A nanobody against a Pseudomonas ImpA N-terminal domain

The surface this nanobody covers is mostly helical, a hydrophobic patch bordered by acidic side chains, glutamines and short stretches of loop. It belongs to our target, an ImpA N-terminal domain-containing protein from Pseudomonas. Every structure and every change in binding here is a computer prediction, and none is a measurement.

The target sequence: MSEVEGLITRLQQCADGFRLGHDVEAAMTMVQLIEAAQAVIDSAAPEQRQDWEALLGLMFECQQGQNWLALADYLQYECVELLRCVGIR

The starting nanobody: EVQLVESGGGLVQPGGSLRLSCAASGRTSSIEIRGWFRQAPGQEREFVALIAVDNGKIDYSDSAKGRFTISRDNAKNTVYLQMNSLKPEDTGVYFCAALVNDGYLGTYWGQGTQVTVSS

Modelled complex:
Amino acid sequence: MSEVEGLITRLQQCADGFRLGHDVEAAMTMVQLIEAAQAVIDSAAPEQRQDWEALLGLMFECQQGQNWLALADYLQYECVELLRCVGIR
Amino acid sequence: EVQLVESGGGLVQPGGSLRLSCAASGRTSSIEIRGWFRQAPGQEREFVALIAVDNGKIDYSDSAKGRFTISRDNAKNTVYLQMNSLKPEDTGVYFCAALVNDGYLGTYWGQGTQVTVSS
Repeated sequence: MSEVEGLITRLQQCADGFRLGHDVEAAMTMVQLIEAAQAVIDSAAPEQRQDWEALLGLMFECQQGQNWLALADYLQYECVELLRCVGIR
Repeated sequence: EVQLVESGGGLVQPGGSLRLSCAASGRTSSIEIRGWFRQAPGQEREFVALIAVDNGKIDYSDSAKGRFTISRDNAKNTVYLQMNSLKPEDTGVYFCAALVNDGYLGTYWGQGTQVTVSS
């Protein structure tokens, strides 16, 4: 399993954690996964890096507002989609 | 910059108890989550117990539920892990952790304290 595919799997599991009400553990896991994703994105094209920064901003707002379901959606869909695009290269 | 210092580890017989402490210092006002992870030899670091600073919500791992209790003393900037009914599989290095949000999301770790459960 590639490093990117493993990260995607863990992001999906993290999103499930938020949806199941395990938001404290999921938030801690999420920060670790974001740091790992950043390492992948640092090698991506400038446009993809900019998209990542915008996505982080949206997710930060969700965390501040405790909007765990929206945060889970960003992790499962937008984060995963971006990483798949970077990983195809 | 947050510093975390663990204490309270040691050698204990199966069925025994230990209480771990983690004192935080530095810019602690930005800590959002505190808690404990552990790592056994040859294994990945795993979540044990976490507490959210703002509302006190606690998450326990399945292995910790019913045996371990996380608590805090805000005046001392300290969190505790009371570990009861210890088993050999609880052996490992226990790390204090803090999730910090000071414009950057990040995790701070202590240096770890060894817990050994052996007859």

Numbering runs sequentially along each chain, with no antibody scheme. The target's patch consists of Val24, Met28, Val31 and Phe60, with Gly21, His22, Asp23 and Glu25 along one edge and Gln63, Gln64 and Gln66 along another. The nanobody meets it with all three CDR loops and with framework residues Phe37 and Phe47. Mutations always refer to the binder, and each design is built on the running best and compared with it.

1. Ile51 in CDR2 only grazes the target's Val24, and Thr107 in CDR3 skims its Met28, Val31 and Glu35. Does I51V/T107I weaken or strengthen the grip? It strengthens it, by prediction, and both mutations are carried forward. Val51 remains marginal and the binder's Ala52 loses contact with Val24, but Ile107 settles against Met28 and Val31. Replacing a hydroxyl with hydrocarbon plausibly suits that greasy surface, although neither mutation is tested alone.

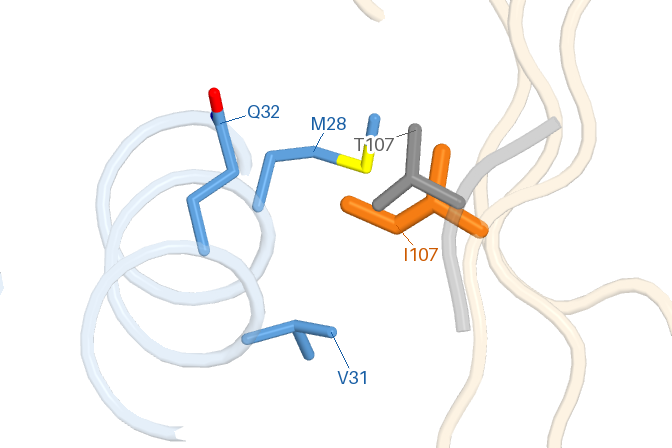
T107I beside the target's Met28, Val31 and Gln32, with the old side chain gray, the new one orange and target residues blue. Throughout, dashed lines are the polar contacts of just the one model drawn; the text counts only contacts that most of the models share.

2. Asp59 in CDR2 lies against the target's His22, Val24 and Glu25, hydrogen bonding to the backbone of the latter two, while Gly106 in CDR3 brushes its Val31. If the running best acquires D59Y/G106S, which way does binding move? Steeply downward, the prediction says, and the binder can no longer be placed reliably. Tyrosine probably cannot reproduce the carboxylate's hold on the backbone, though the serine may contribute too.

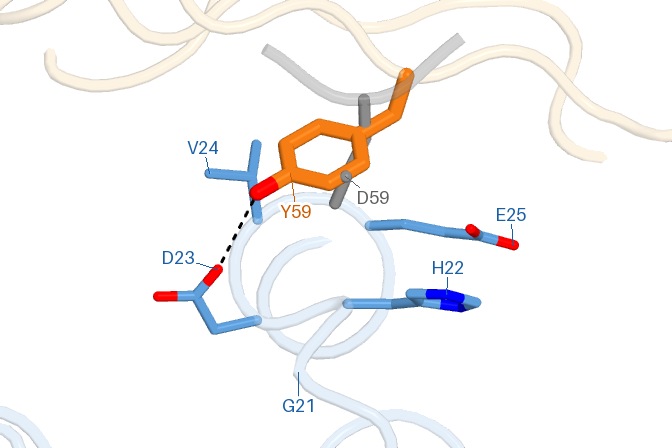
D59Y with target residues Gly21 through Glu25.

3. Lys57 in CDR2 forms a salt bridge with the target's Asp23, hydrogen bonds to its Gly21 backbone and rests against its Asp23 and Val24. Is K57I worth making? Probably not: binding is predicted to fall sharply, with no dependable binding position. Isoleucine offers hydrocarbon for Val24, but neither a charge nor a side-chain hydrogen bond donor, which likely explains the loss.

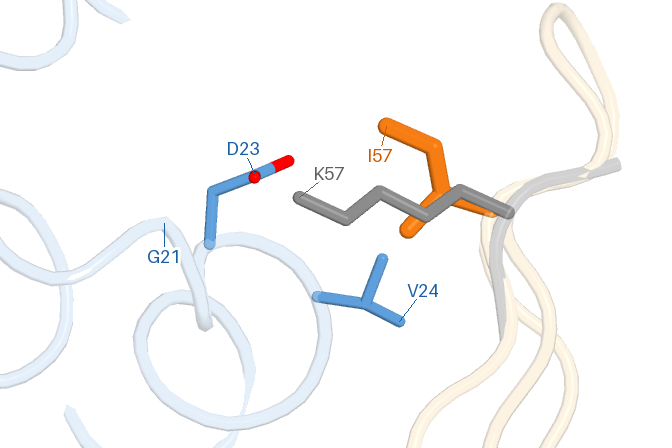
K57I laid onto the earlier design's pose, with the target's Gly21, Asp23 and Val24.

4. Ile33 in CDR1 nestles against the target's Val24 and Met28. Does the I33L variant hold on more tightly? Seemingly not; its predicted grip loosens greatly, and the arrangement of the complex becomes uncertain. Leucine is the same size and similarly hydrophobic, but branches one carbon farther out, so shape appears to matter here.

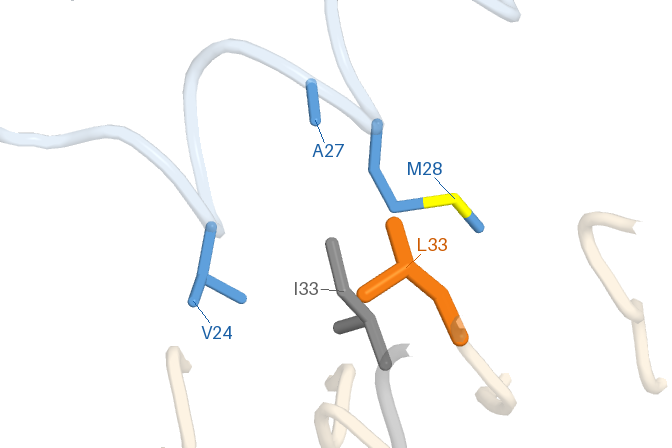
I33L with the target's Val24, Ala27 and Met28.

5. Return to Asp59, bonded to the backbone of the target's Val24 and Glu25, and Gly106, at the fringe of its Val31. Is it fair to say that D59T/G106S outperforms the running best? No, it is predicted to underperform by a wide margin, with no trustworthy placement. Threonine can hydrogen bond, but it is short and uncharged and may be a poor substitute for a carboxylate. Again G106S comes along, so the cause stays ambiguous.

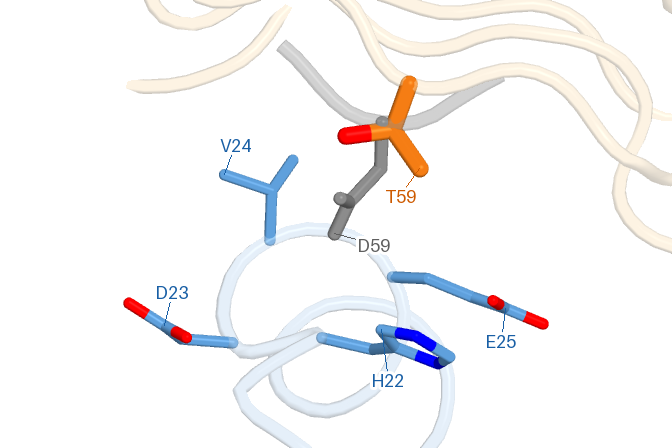
D59T with the target's His22, Asp23, Val24 and Glu25.

6. In the running best, Leu50 of CDR2 covers the target's Val24, Glu25 and Met28, and Leu105 of CDR3 touches its Val31, Phe60 and Gln63. Would L50F/L105F weaken or strengthen the grip? It weakens the predicted grip and leaves the binder's position in doubt. Both sites stay hydrophobic, so perhaps a rigid ring is too bulky for one or both.

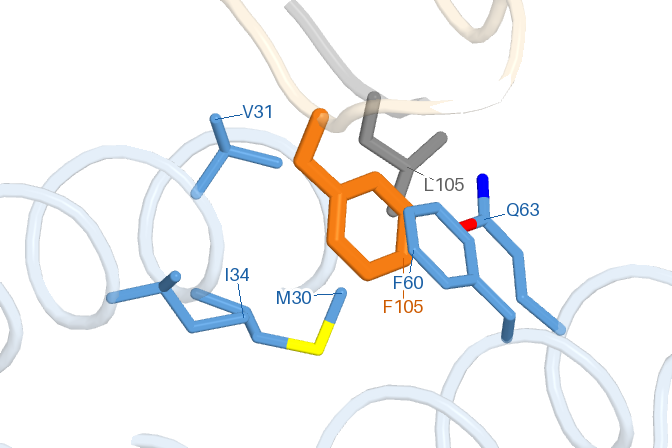
L105F with the target's Met30, Val31, Ile34, Phe60 and Gln63.

7. Take Leu50 again, over the target's Val24, Glu25 and Met28, together with Leu99 of CDR3, against its Met28 and Val31. Suppose we make L50S/L99F: where does binding go? Far downward, most likely, as no convincing complex is predicted. Serine would leave hydrophobic surface uncovered, while phenylalanine may crowd the neighbouring site. Either could be enough.

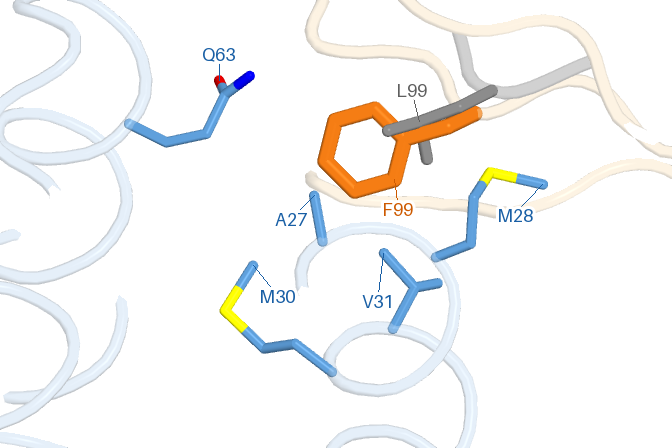
L99F with the target's Ala27, Met28, Met30, Val31 and Gln63.

8. Lys57 and Asp59 together hold the target's stretch from Gly21 to Glu25 through a salt bridge and bonds to its backbone. How about K57Y/D59Y, is that worth it? Probably not, since a large drop in binding is predicted and the docking is unreliable. Two broad, neutral rings seem ill suited to an edge that the running best holds with charged groups.

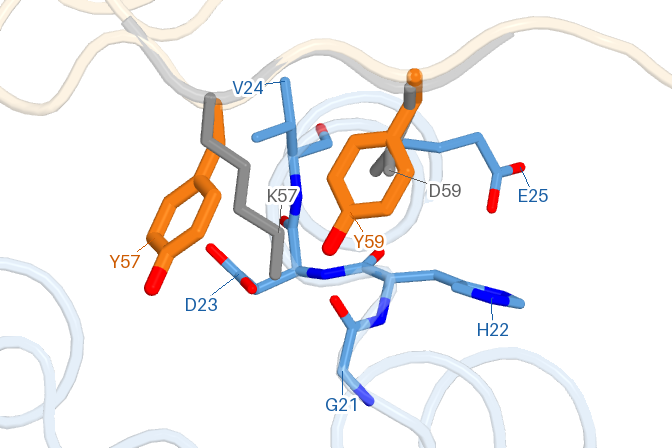
K57Y/D59Y laid onto the earlier design's pose, with target residues Gly21 through Glu25.

9. Leu99 sits against the target's Met28 and Val31. Does L99I cling more tightly? Apparently not; the modelled grip is much looser, and where the binder sits is unclear. This is the reverse of the swap at position 33, and it too suggests a fit that depends on shape. Branching next to the backbone might also disturb CDR3.

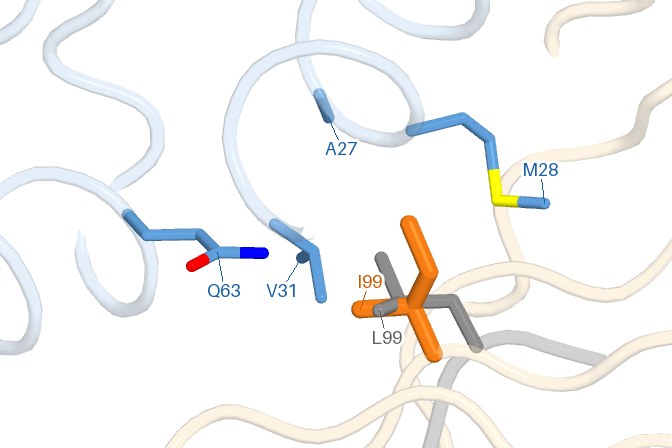
L99I with the target's Ala27, Met28, Val31 and Gln63.

10. Asp102 in CDR3 makes no lasting contact with the target. Would we be correct to say that D102L outperforms the running best? Yes, it does in the prediction, and it becomes the running best. Leu102 also stays clear of the target, while the binder's Asp54 regains a hydrogen bond to the target's Gln66 that the starting design had. Local contacts do not explain the gain. Removing a negative charge facing an acidic protein might help, or the loop may settle differently.

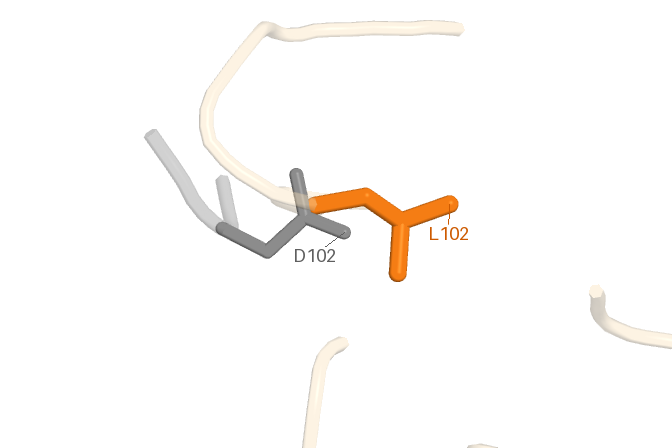
D102L, with no target residue close enough to be drawn.

11. Asp59 still grips the backbone of the target's Val24 and Glu25, and Ile107 now rests against its Met28, Val31 and Gln32. Can you tell whether D59F/I107Y weakens or strengthens binding? It weakens predicted binding severely, and no credible arrangement emerges. Phenylalanine has no carboxylate to offer the backbone, and tyrosine may overfill position 107, but their effects cannot be separated.

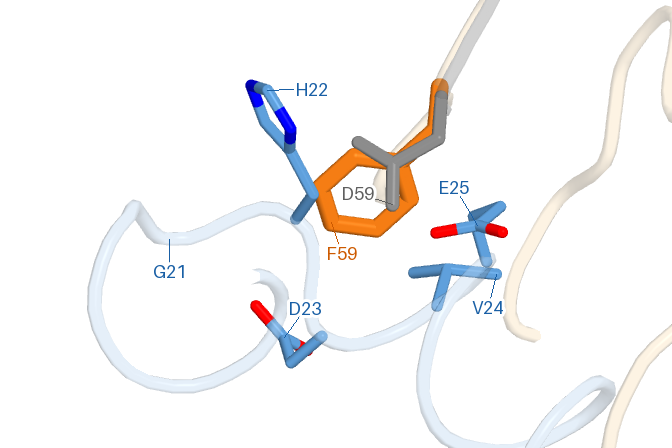
D59F laid onto the earlier design's pose, with target residues Gly21 through Glu25.

12. Gly106 makes only glancing contact with the target's Val31 and Glu35. Imagine the running best with G106R: in which direction does binding move? Upward, according to the prediction, and the mutation is kept. Arg106 merely brushes Val31, while the binder's Glu32 gains a hydrogen bond to the target's Gln64. General attraction to an acidic target is plausible, though no salt bridge to Glu35 appears. Glycine is evidently dispensable here, which points more suspicion at position 59 in designs 2 and 5.

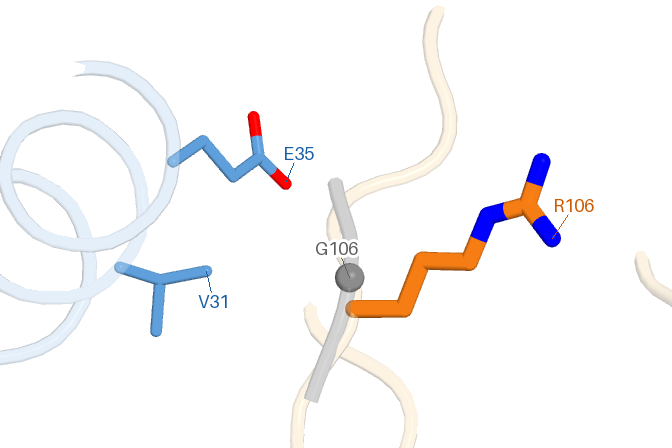
G106R with the target's Val31 and Glu35.

13. Asn101 in CDR3 leans on the target's Phe60 and hydrogen bonds to its Gln64. Is N101I worth trying? Probably not; predicted binding drops heavily, and the binder finds no well-defined seat. Isoleucine might seem a natural partner for an aromatic ring, but it gives up the amide, and the bond to Gln64 is likely worth more than added hydrocarbon.

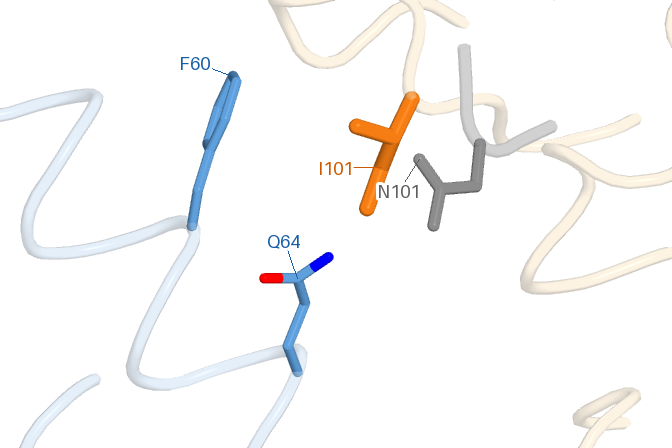
N101I with the target's Phe60 and Gln64.

14. Consider Asp59 by itself, beside the target's His22 and bonded to the backbone of its Val24 and Glu25. Does the D59H variant hold the target more tightly? Seemingly not; its computed grip is far weaker and its placement doubtful. With no accompanying mutation, this loss belongs to position 59. Histidine is polar, but its ring probably cannot accept bonds from backbone NH groups as a carboxylate does.

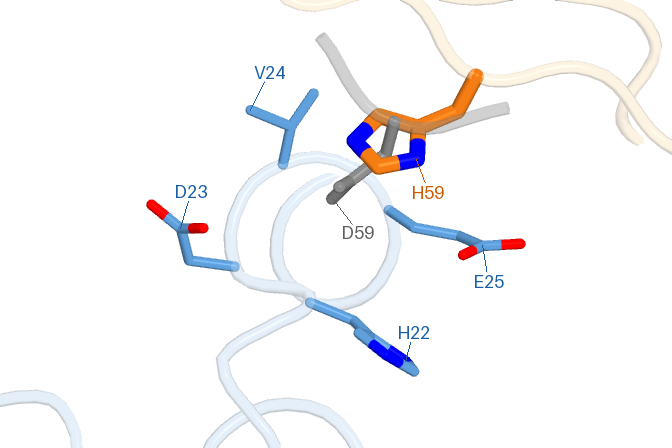
D59H with the target's His22, Asp23, Val24 and Glu25.

15. Arg34 in CDR1 has no consistent contact with the target, whereas Asp59 holds the backbone of its Val24 and Glu25. Is it true that R34M/D59E outperforms the running best? It is, as predicted, and both mutations are carried forward. Met34 stays off the target. Glu59 keeps the backbone bonds and adds one to the backbone of the target's Asp23, despite approaching that residue's negative charge. It stops packing against Glu25, and the binder's Lys57 loses its packing with Asp23 but keeps the salt bridge. Keeping the carboxylate likely distinguishes glutamate from the other replacements at 59, though R34M may share in the gain.

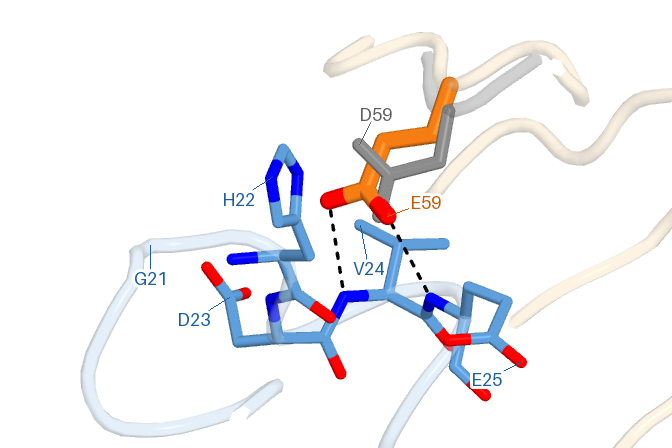
D59E with target residues Gly21 through Glu25.

16. Tyr104 in CDR3 has only faint contact with the target's Phe60. Does Y104F weaken or strengthen the grip? Neither; the predicted grip is essentially unchanged, and the running best keeps its tyrosine. Phe104 touches Phe60 just as lightly, so the hydroxyl seems to contribute little.

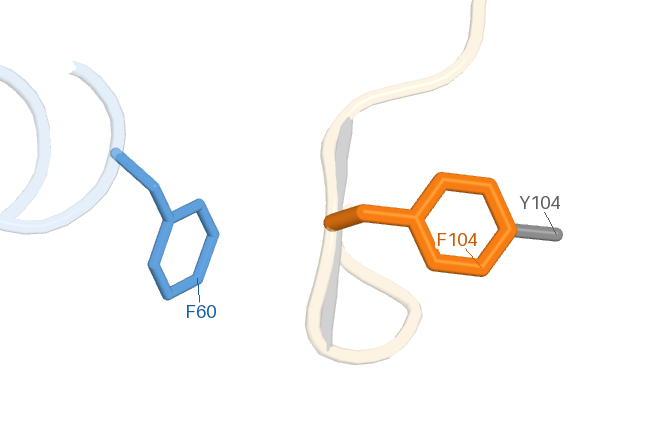
Y104F with the target's Phe60.

17. Lys57 pairs with the target's Asp23, bonds to its Gly21 backbone and touches its Val24, while Tyr104 grazes its Phe60. If the running best takes on K57V/Y104F, which way does binding go? Sharply downward, the prediction says. Val57 retains the Val24 contact but loses the salt bridge and hydrogen bond, and the binder's Glu32 lets go of the target's Gln64. Phe104 still grazes Phe60. Since Y104F alone changes little, the lysine's lost polar contacts are the likely cause.

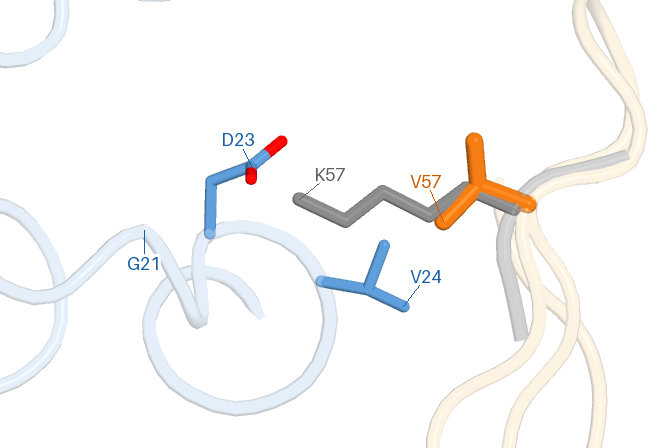
K57V with the target's Gly21, Asp23 and Val24.

The best design overall is design 15, which carries R34M/I51V/D59E/D102L/G106R/T107I. It is predicted to bind far better than the starting nanobody, through a confidently modelled interface.

Its sequence: EVQLVESGGGLVQPGGSLRLSCAASGRTSSIEIMGWFRQAPGQEREFVALVAVDNGKIEYSDSAKGRFTISRDNAKNTVYLQMNSLKPEDTGVYFCAALVNLGYLRIYWGQGTQVTVSS

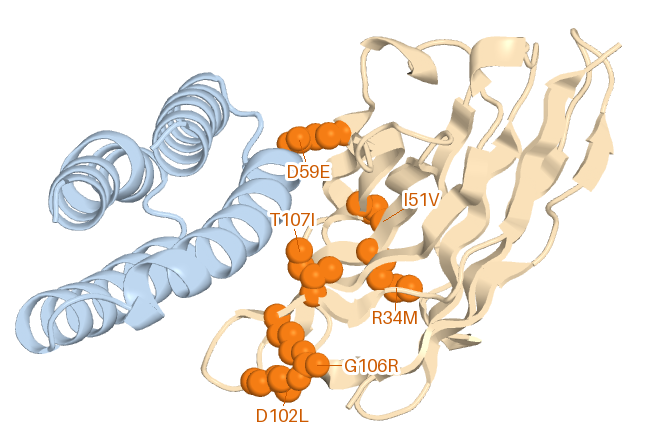
The whole final complex, with the target pale blue, the binder pale orange and side chains that differ from the start as orange spheres.

So what does this target want from a binder? Over its Val24, Met28, Val31 and Phe60, the predictions favor closely fitted aliphatic side chains: the binder's Ile33, Leu50, Leu99, Leu105 and Ile107. Framework residues Phe37, Phe47 and Trp109 flank them, against the target's Met28, Glu25 and Gln32 respectively. Along the target's Gly21 to Glu25 edge, the predictions favor lysine at binder position 57 and a carboxylate at 59, with glutamate in the best design. At the other edge they favor polar partners, with the binder's Asn101 and Glu32 bonding to the target's Gln64, and its Asp54 to the target's Gln66. There is room for change at peripheral binder positions such as 102, 104 and 106.

The predictions argue against exchanging leucine and isoleucine at binder positions 33 and 99, and, less firmly because those mutations come in pairs, against aromatic rings at 50, 99, 105 and 107. They also disfavor giving up the positive charge at 57, the carboxylate at 59 or the amide at 101.